Scientist: What surface of the target does this nanobody cover?

Colleague: In the model, a patch of helices and an adjoining loop on a Rap1a immunity protein domain-containing protein from an unclassified Pseudomonas. All structures and binding changes here are computed, not measured.

Scientist: I number each chain sequentially, without an antibody scheme.

The target is: MKAWTIGTGLLIFAVSGNALAMDGNGLLKACQGAVRFSDTRVMDDEFSSGYCFGVLQTVGEMMVVINPILKPEKQVCAPKGMTNEQAARITVKYLKENPSKLHQDGSSLVVFALLDSYPCMPNH

The starting nanobody is: QVQLVESGGGLVQAGDSLRVSCAGSGFPFSDYIVGWFRQAPGKEREFVASIFGSGFALYADSVRGRFTISRDNAESMMYLQMNSLKPEDTAVYYCAAFNFFSRSGTTPEDAVYWGQGTQVTVSS

The predicted pose of the binder on its target:
Amino acid sequence: MKAWTIGTGLLIFAVSGNALAMDGNGLLKACQGAVRFSDTRVMDDEFSSGYCFGVLQTVGEMMVVINPILKPEKQVCAPKGMTNEQAARITVKYLKENPSKLHQDGSSLVVFALLDSYPCMPNH
Amino acid sequence: QVQLVESGGGLVQAGDSLRVSCAGSGFPFSDYIVGWFRQAPGKEREFVASIFGSGFALYADSVRGRFTISRDNAESMMYLQMNSLKPEDTAVYYCAAFNFFSRSGTTPEDAVYWGQGTQVTVSS
Repeated sequence: MKAWTIGTGLLIFAVSGNALAMDGNGLLKACQGAVRFSDTRVMDDEFSSGYCFGVLQTVGEMMVVINPILKPEKQVCAPKGMTNEQAARITVKYLKENPSKLHQDGSSLVVFALLDSYPCMPNH
Repeated sequence: QVQLVESGGGLVQAGDSLRVSCAGSGFPFSDYIVGWFRQAPGKEREFVASIFGSGFALYADSVRGRFTISRDNAESMMYLQMNSLKPEDTAVYYCAAFNFFSRSGTTPEDAVYWGQGTQVTVSS
């Protein structure tokens, strides 16, 4: 009988930055900066742009796994050709229109913003 | 101006290894999914591998375990290490860039930018 000793040294990378702890208020500020950088190329807005796009990219990675297993009414169907800048603008619009939600987790609010704009249901 | 330039293609023997590279310029490279597609004579362009700015990578089943995609965001470079090459890997290899929500960079119709390709030929 083979004895299996599996030493699982699982390194959980705890991302402990104020940027990831930020709620919708921090996300709104950063993504407003991303929109300004896209329009003006101002250097200060480049830093905010990096944080905003980092959150958007993280959501994109997460949704590779999550979106297919969601109920159809909670699935996001982003259009062919949606740019990263367009995703930032959609996020800013959603956050500005939903001040009561700004205390919530920024990454969750990105998903809600995309779902608001591009649901696979009910209009399809 | 946006450019993607492939290099490192050539003629090799079955079982050999080859590394192809893609240099990106004129756009914020780290803000895009980048990937490799290939087109064999008489066939449609097919997905090989893609990689997010974070390093999260996807592979076609036909190359999984043999090919490794990587990127260097600081140098705006993407690489494909091709091991255990087979004659059926013979194709023109194209570098492509995608927005975050473009079906994970696996669909050629979603590519925003294309390179001009590099020929890889694997003789039996």

Taking the best design so far as the parent, how does the S54N/N99F variant compare in affinity?

Colleague: It is predicted to fall short. The mutations put an amide in the binder's CDR2 and an aromatic ring in its CDR3. Neither parent nor variant is placed reliably on the target, so contacts cannot explain the loss.

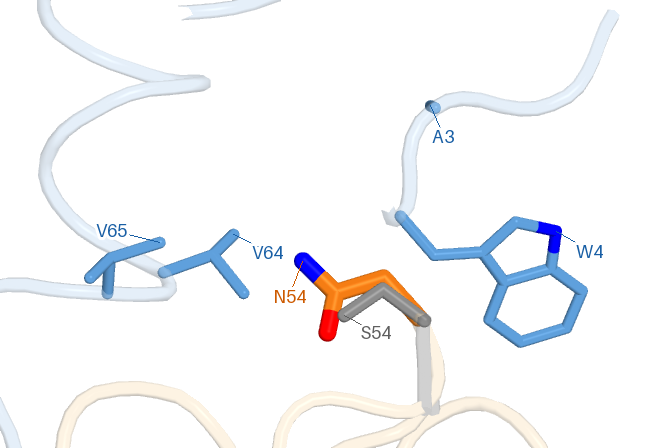
S54N near target W4, V64 and V65, with the parent overlaid on the new pose, the old side chain gray, the new one orange and target residues blue. Each close-up shows one of several predicted models, with close polar atoms joined by dashes; the description keeps to bonds found in a majority of the models.

Scientist: Is F52P/F101W a stronger binder than the parent, or a weaker one?

Colleague: A weaker one, by prediction. CDR2 trades a ring for a rigid proline, and CDR3 gets a larger ring. The pose stays uncertain, and neither mutation can be blamed alone.

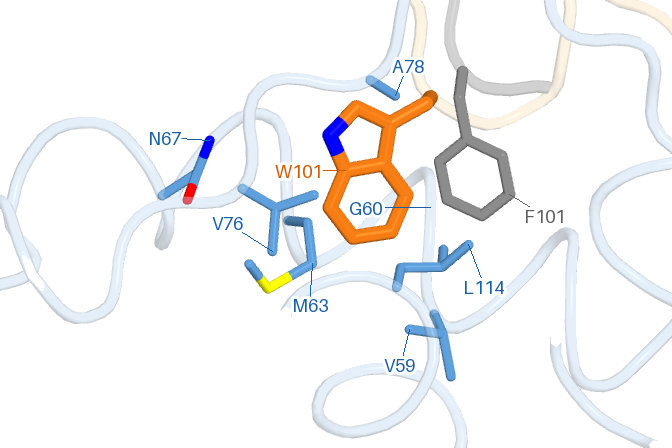
F101W with target G60, M63, V76 and L114.

Scientist: Is F101M likely to gain or lose affinity?

Colleague: It is expected to lose affinity. Methionine keeps this CDR3 position hydrophobic but is flexible. Phenylalanine's shape may matter, though there is no dependable pose to confirm that.

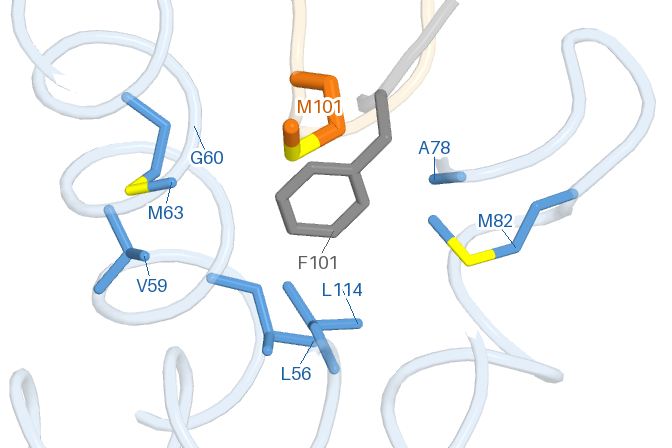
F101M with target L56, G60, M82 and L114.

Scientist: Is the binder improved by F101R/D110L?

Colleague: It appears not; predicted binding worsens. CDR3 gains a positive charge in place of a ring and loses a negative charge. The placement remains unresolved, and the two effects cannot be separated.

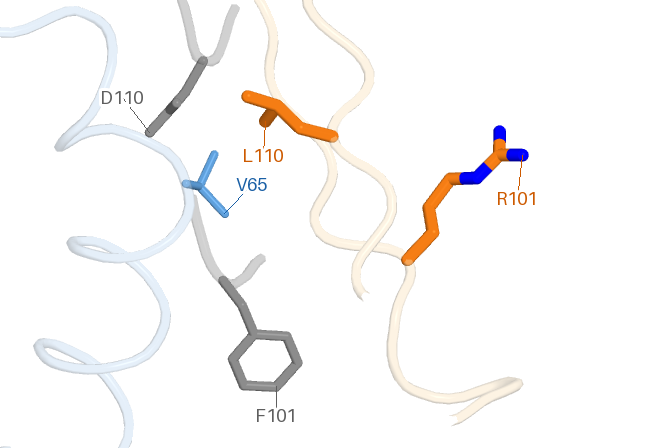
F101R/D110L with target V65, the parent overlaid on the new pose.

Scientist: Does G53F outperform the parent?

Colleague: No, it underperforms in the model. Replacing this CDR2 glycine adds bulk and restricts the backbone. Either could hurt, but there are no trustworthy contacts to judge by.

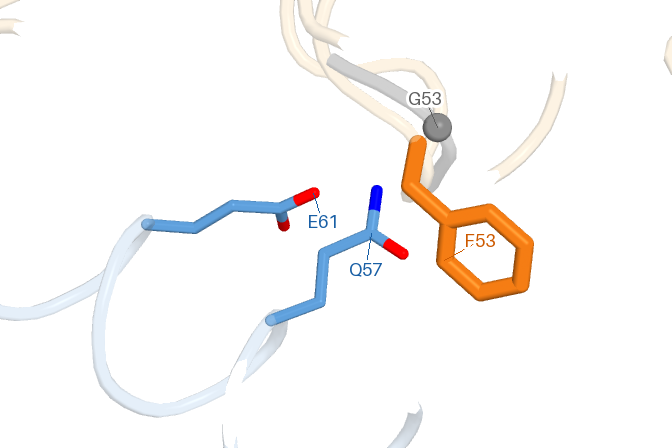
G53F with target Q57 and E61, the parent overlaid on the new pose.

Scientist: Does F100S make a better or a worse binder?

Colleague: A far better one, as predicted, and it becomes the parent. Where there was no settled pose, the nanobody now has one. S100 in CDR3 forms a backbone-to-backbone hydrogen bond with target E61 and also hydrogen bonds to target N84. I infer that a small polar residue lets the loop lie against the helices where a ring would not fit.

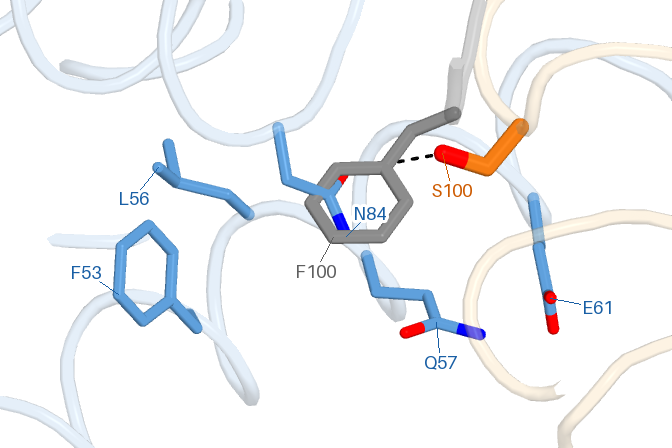
F100S with target Q57, E61 and N84.

Scientist: How does S100Y compare with this new parent?

Colleague: Its predicted affinity falls far short. The defined pose disappears, and with it the bonds to target E61 and N84. Tyrosine has a hydroxyl like serine but a ring like phenylalanine, so bulk is the likely problem.

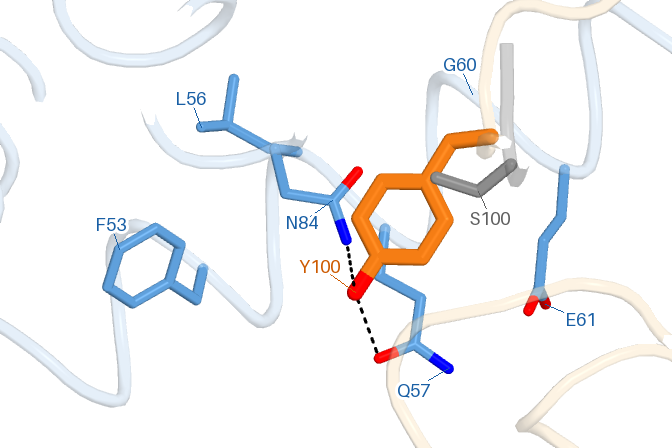
S100Y with target Q57, G60, E61 and N84.

Scientist: Which describes S104D, stronger or weaker?

Colleague: Weaker, in the prediction. S104 in CDR3 only grazes target V64, and aspartate holds no consistent contact. Binder I33 also loses its packing on target E61, and binder S100 its backbone bond to that residue. The added charge may shift how the loop sits.

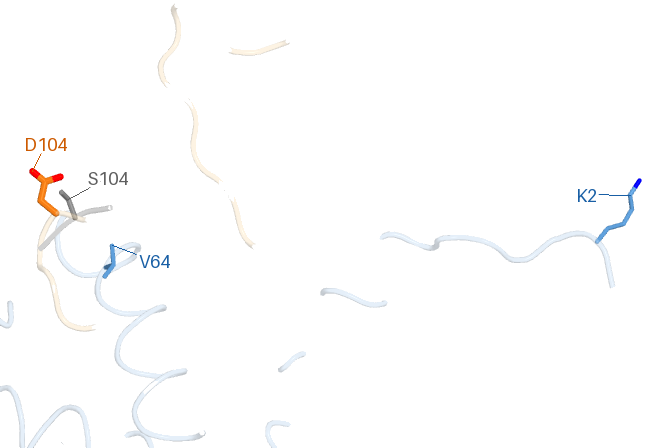
S104D with target K2 and V64.

Scientist: Would you expect I33V to gain or lose affinity?

Colleague: I expect a large loss. I33 in CDR1 rests against target E61 and V64, and with valine the binder has no reliable placement. Valine is just one carbon smaller, which suggests that isoleucine's extra reach is needed to meet the helix.

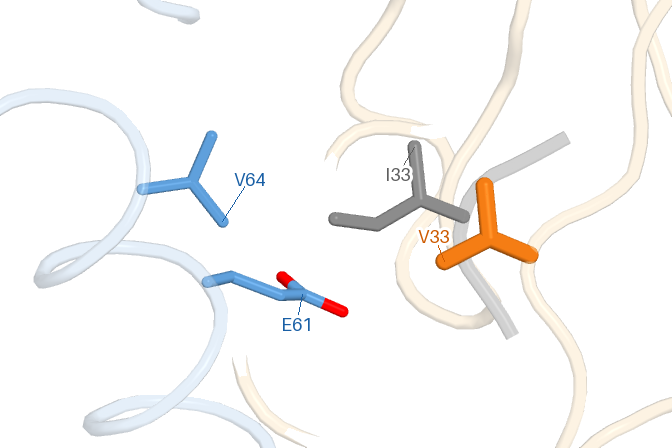
I33V with target E61 and V64.

Scientist: Does F56L improve the binder?

Colleague: Apparently not; modelled binding worsens. The CDR2 phenylalanine lies against target I6 and V65, whereas leucine only brushes V65. Binder I33 also comes away from target E61. A broad ring seems to cover this hydrophobic spot better.

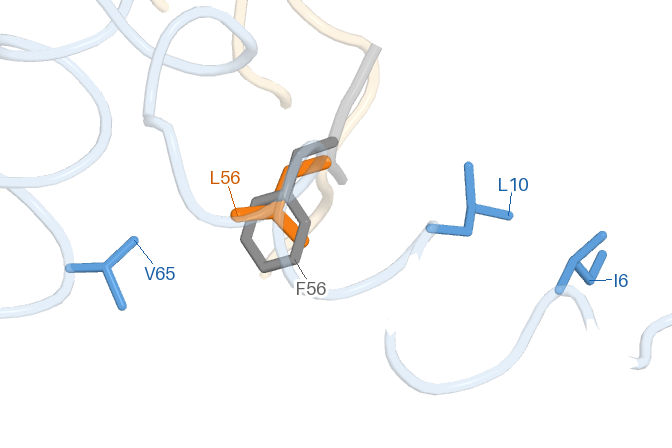
F56L with target I6, L10 and V65.

Scientist: Does S54T/S104D outperform the parent?

Colleague: No, it is predicted to underperform. In CDR2, threonine keeps serine's backbone hydrogen bond to target E61 and adds another bond to it. But binder position 104 loses its light touch on target V64, and binder E109 its backbone bond to target K80. S104D is unfavorable alone, so threonine may not be at fault, but its extra bond does not rescue the pair.

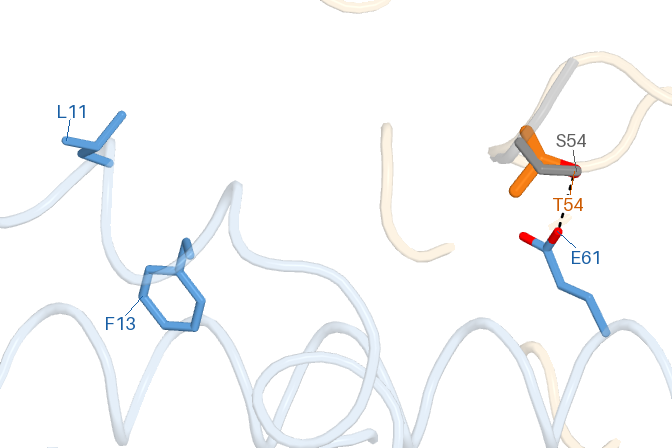
S54T with target L11, F13 and E61.

Scientist: Does F52L/S104D give a better or a worse binder?

Colleague: A worse one, as computed. F52 in CDR2 spans target E61, V64 and V65, while leucine keeps only E61. Binder position 104 still skims target V64, but binder I33 loses its packing on target E61, and S100 its bond to target N84. Uncovering the valines plausibly costs something, although S104D confounds the comparison.

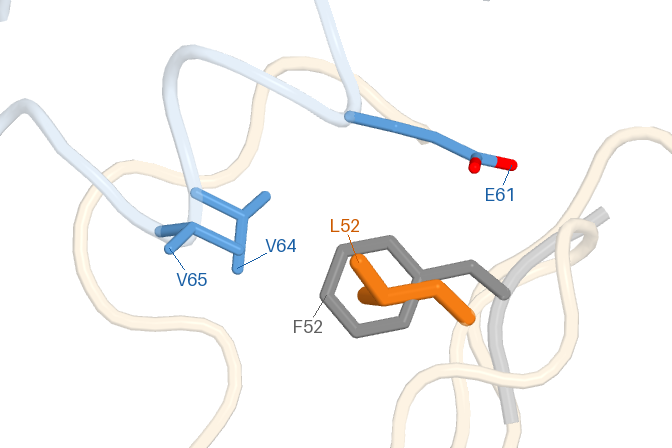
F52L with target E61, V64 and V65.

Scientist: How does V34M/T106R compare in affinity?

Colleague: It is predicted to outperform the parent, and both mutations carry forward. Neither position 34 in CDR1 nor 106 in CDR3 makes lasting contact with the target, before or after. The bonds from binder S100 to target N84 and from binder E109 to target K80 actually drop out, so the contacts do not explain the gain.

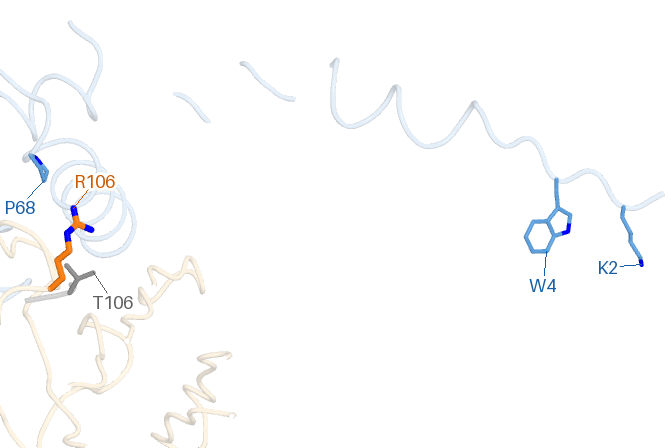
T106R with target K2, W4 and P68.

Scientist: Is A111P stronger or weaker than that parent?

Colleague: Far weaker, by prediction. This CDR3 position keeps its backbone hydrogen bond to target K80, but binder F56 loses its packing against target V65, and binder N99 against target M82. Proline may constrain the loop in a way that disturbs the fit elsewhere.

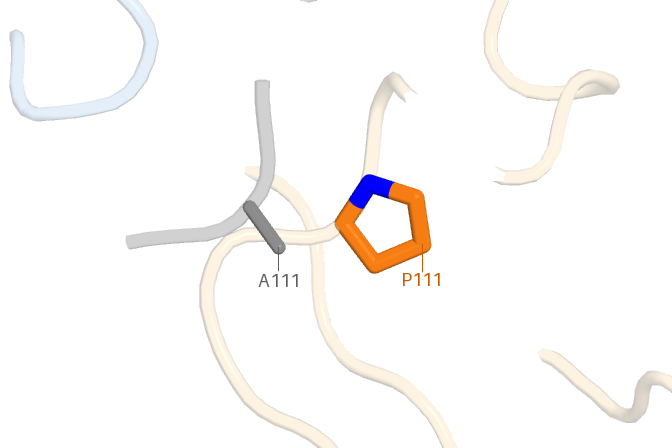
A111P, with no target residue close enough to be drawn.

Scientist: Is D110Q likely to gain or lose affinity?

Colleague: The model points to a large loss. D110 in CDR3 makes only glancing contact with target K80, yet with glutamine the pose becomes uncertain. The negative charge might attract that lysine or support the loop's shape; so slight a contact does not account for the size of the loss.

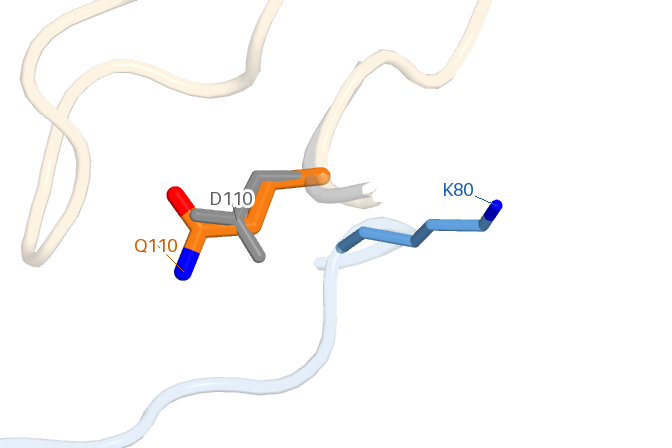
D110Q with target K80, the variant overlaid on the parent's pose.

Scientist: Is the binder improved by V112A?

Colleague: It appears so; predicted binding improves, and this becomes the parent. Valine and alanine at this CDR3 position both sit against target K80. The smaller side chain may accommodate the lysine more easily, though the contacts show no clear difference.

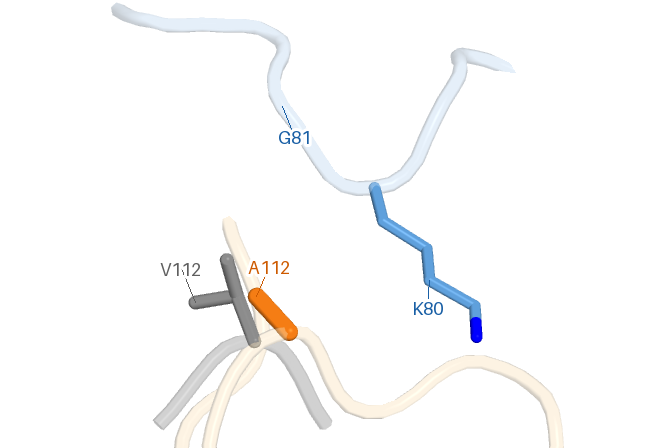
V112A with target K80 and G81.

Scientist: Does S100F/S104G outperform the parent?

Colleague: No, it is predicted to do far worse. In the parent's CDR3, S100 nestles against target Q57 and bonds to the backbone of target E61, while S104 grazes target V64 and P68. The variant has no dependable pose. Glycine may contribute, but the result agrees with the other designs carrying a ring at position 100.

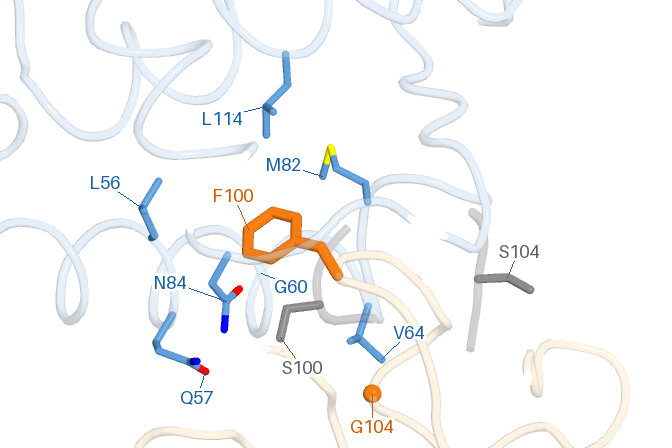
S100F/S104G with target Q57, G60, V64 and N84.

Scientist: Which design is best overall?

Colleague: The one carrying V34M/F100S/T106R/V112A, predicted to bind far better than the start and with a well-defined interface.

Its sequence is: QVQLVESGGGLVQAGDSLRVSCAGSGFPFSDYIMGWFRQAPGKEREFVASIFGSGFALYADSVRGRFTISRDNAESMMYLQMNSLKPEDTAVYYCAAFNSFSRSGRTPEDAAYWGQGTQVTVSS

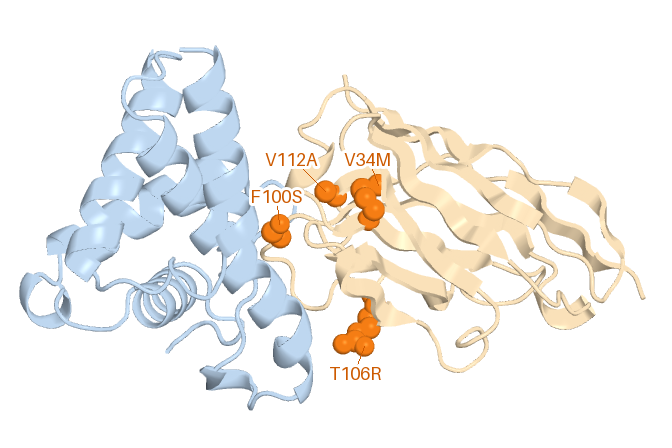
The whole final complex, with the target pale blue, the binder pale orange and the side chains that differ from the start as orange spheres.

Scientist: What does this target want from a binder?

Colleague: The predictions favor hydrophobic cover over the target helix bearing E61, V64 and V65, supplied by binder I33, F52 and F56. Hydrogen bonds surround it, from binder S30, D31 and G53 to target Q57, N84 and E61, respectively.

In CDR3, they favor a small serine at 100 beside a phenylalanine at 101, which settles among target L56, G60, M82, N84, A87 and L114. Binder R103 meets target N67 and C77. Along the target loop, binder N99 bonds to the backbone of P79 and K80, while binder E109 and a small A112 also engage K80. The binder pair M34 and R106 is favored for reasons that remain unclear.

On the binder, the predictions argue against an aromatic ring at 100, trimming the hydrophobic residues that cover the helix, and replacing F101. They also disfavor bulk at 53, aspartate at 104, glutamine in place of D110 and proline at 111.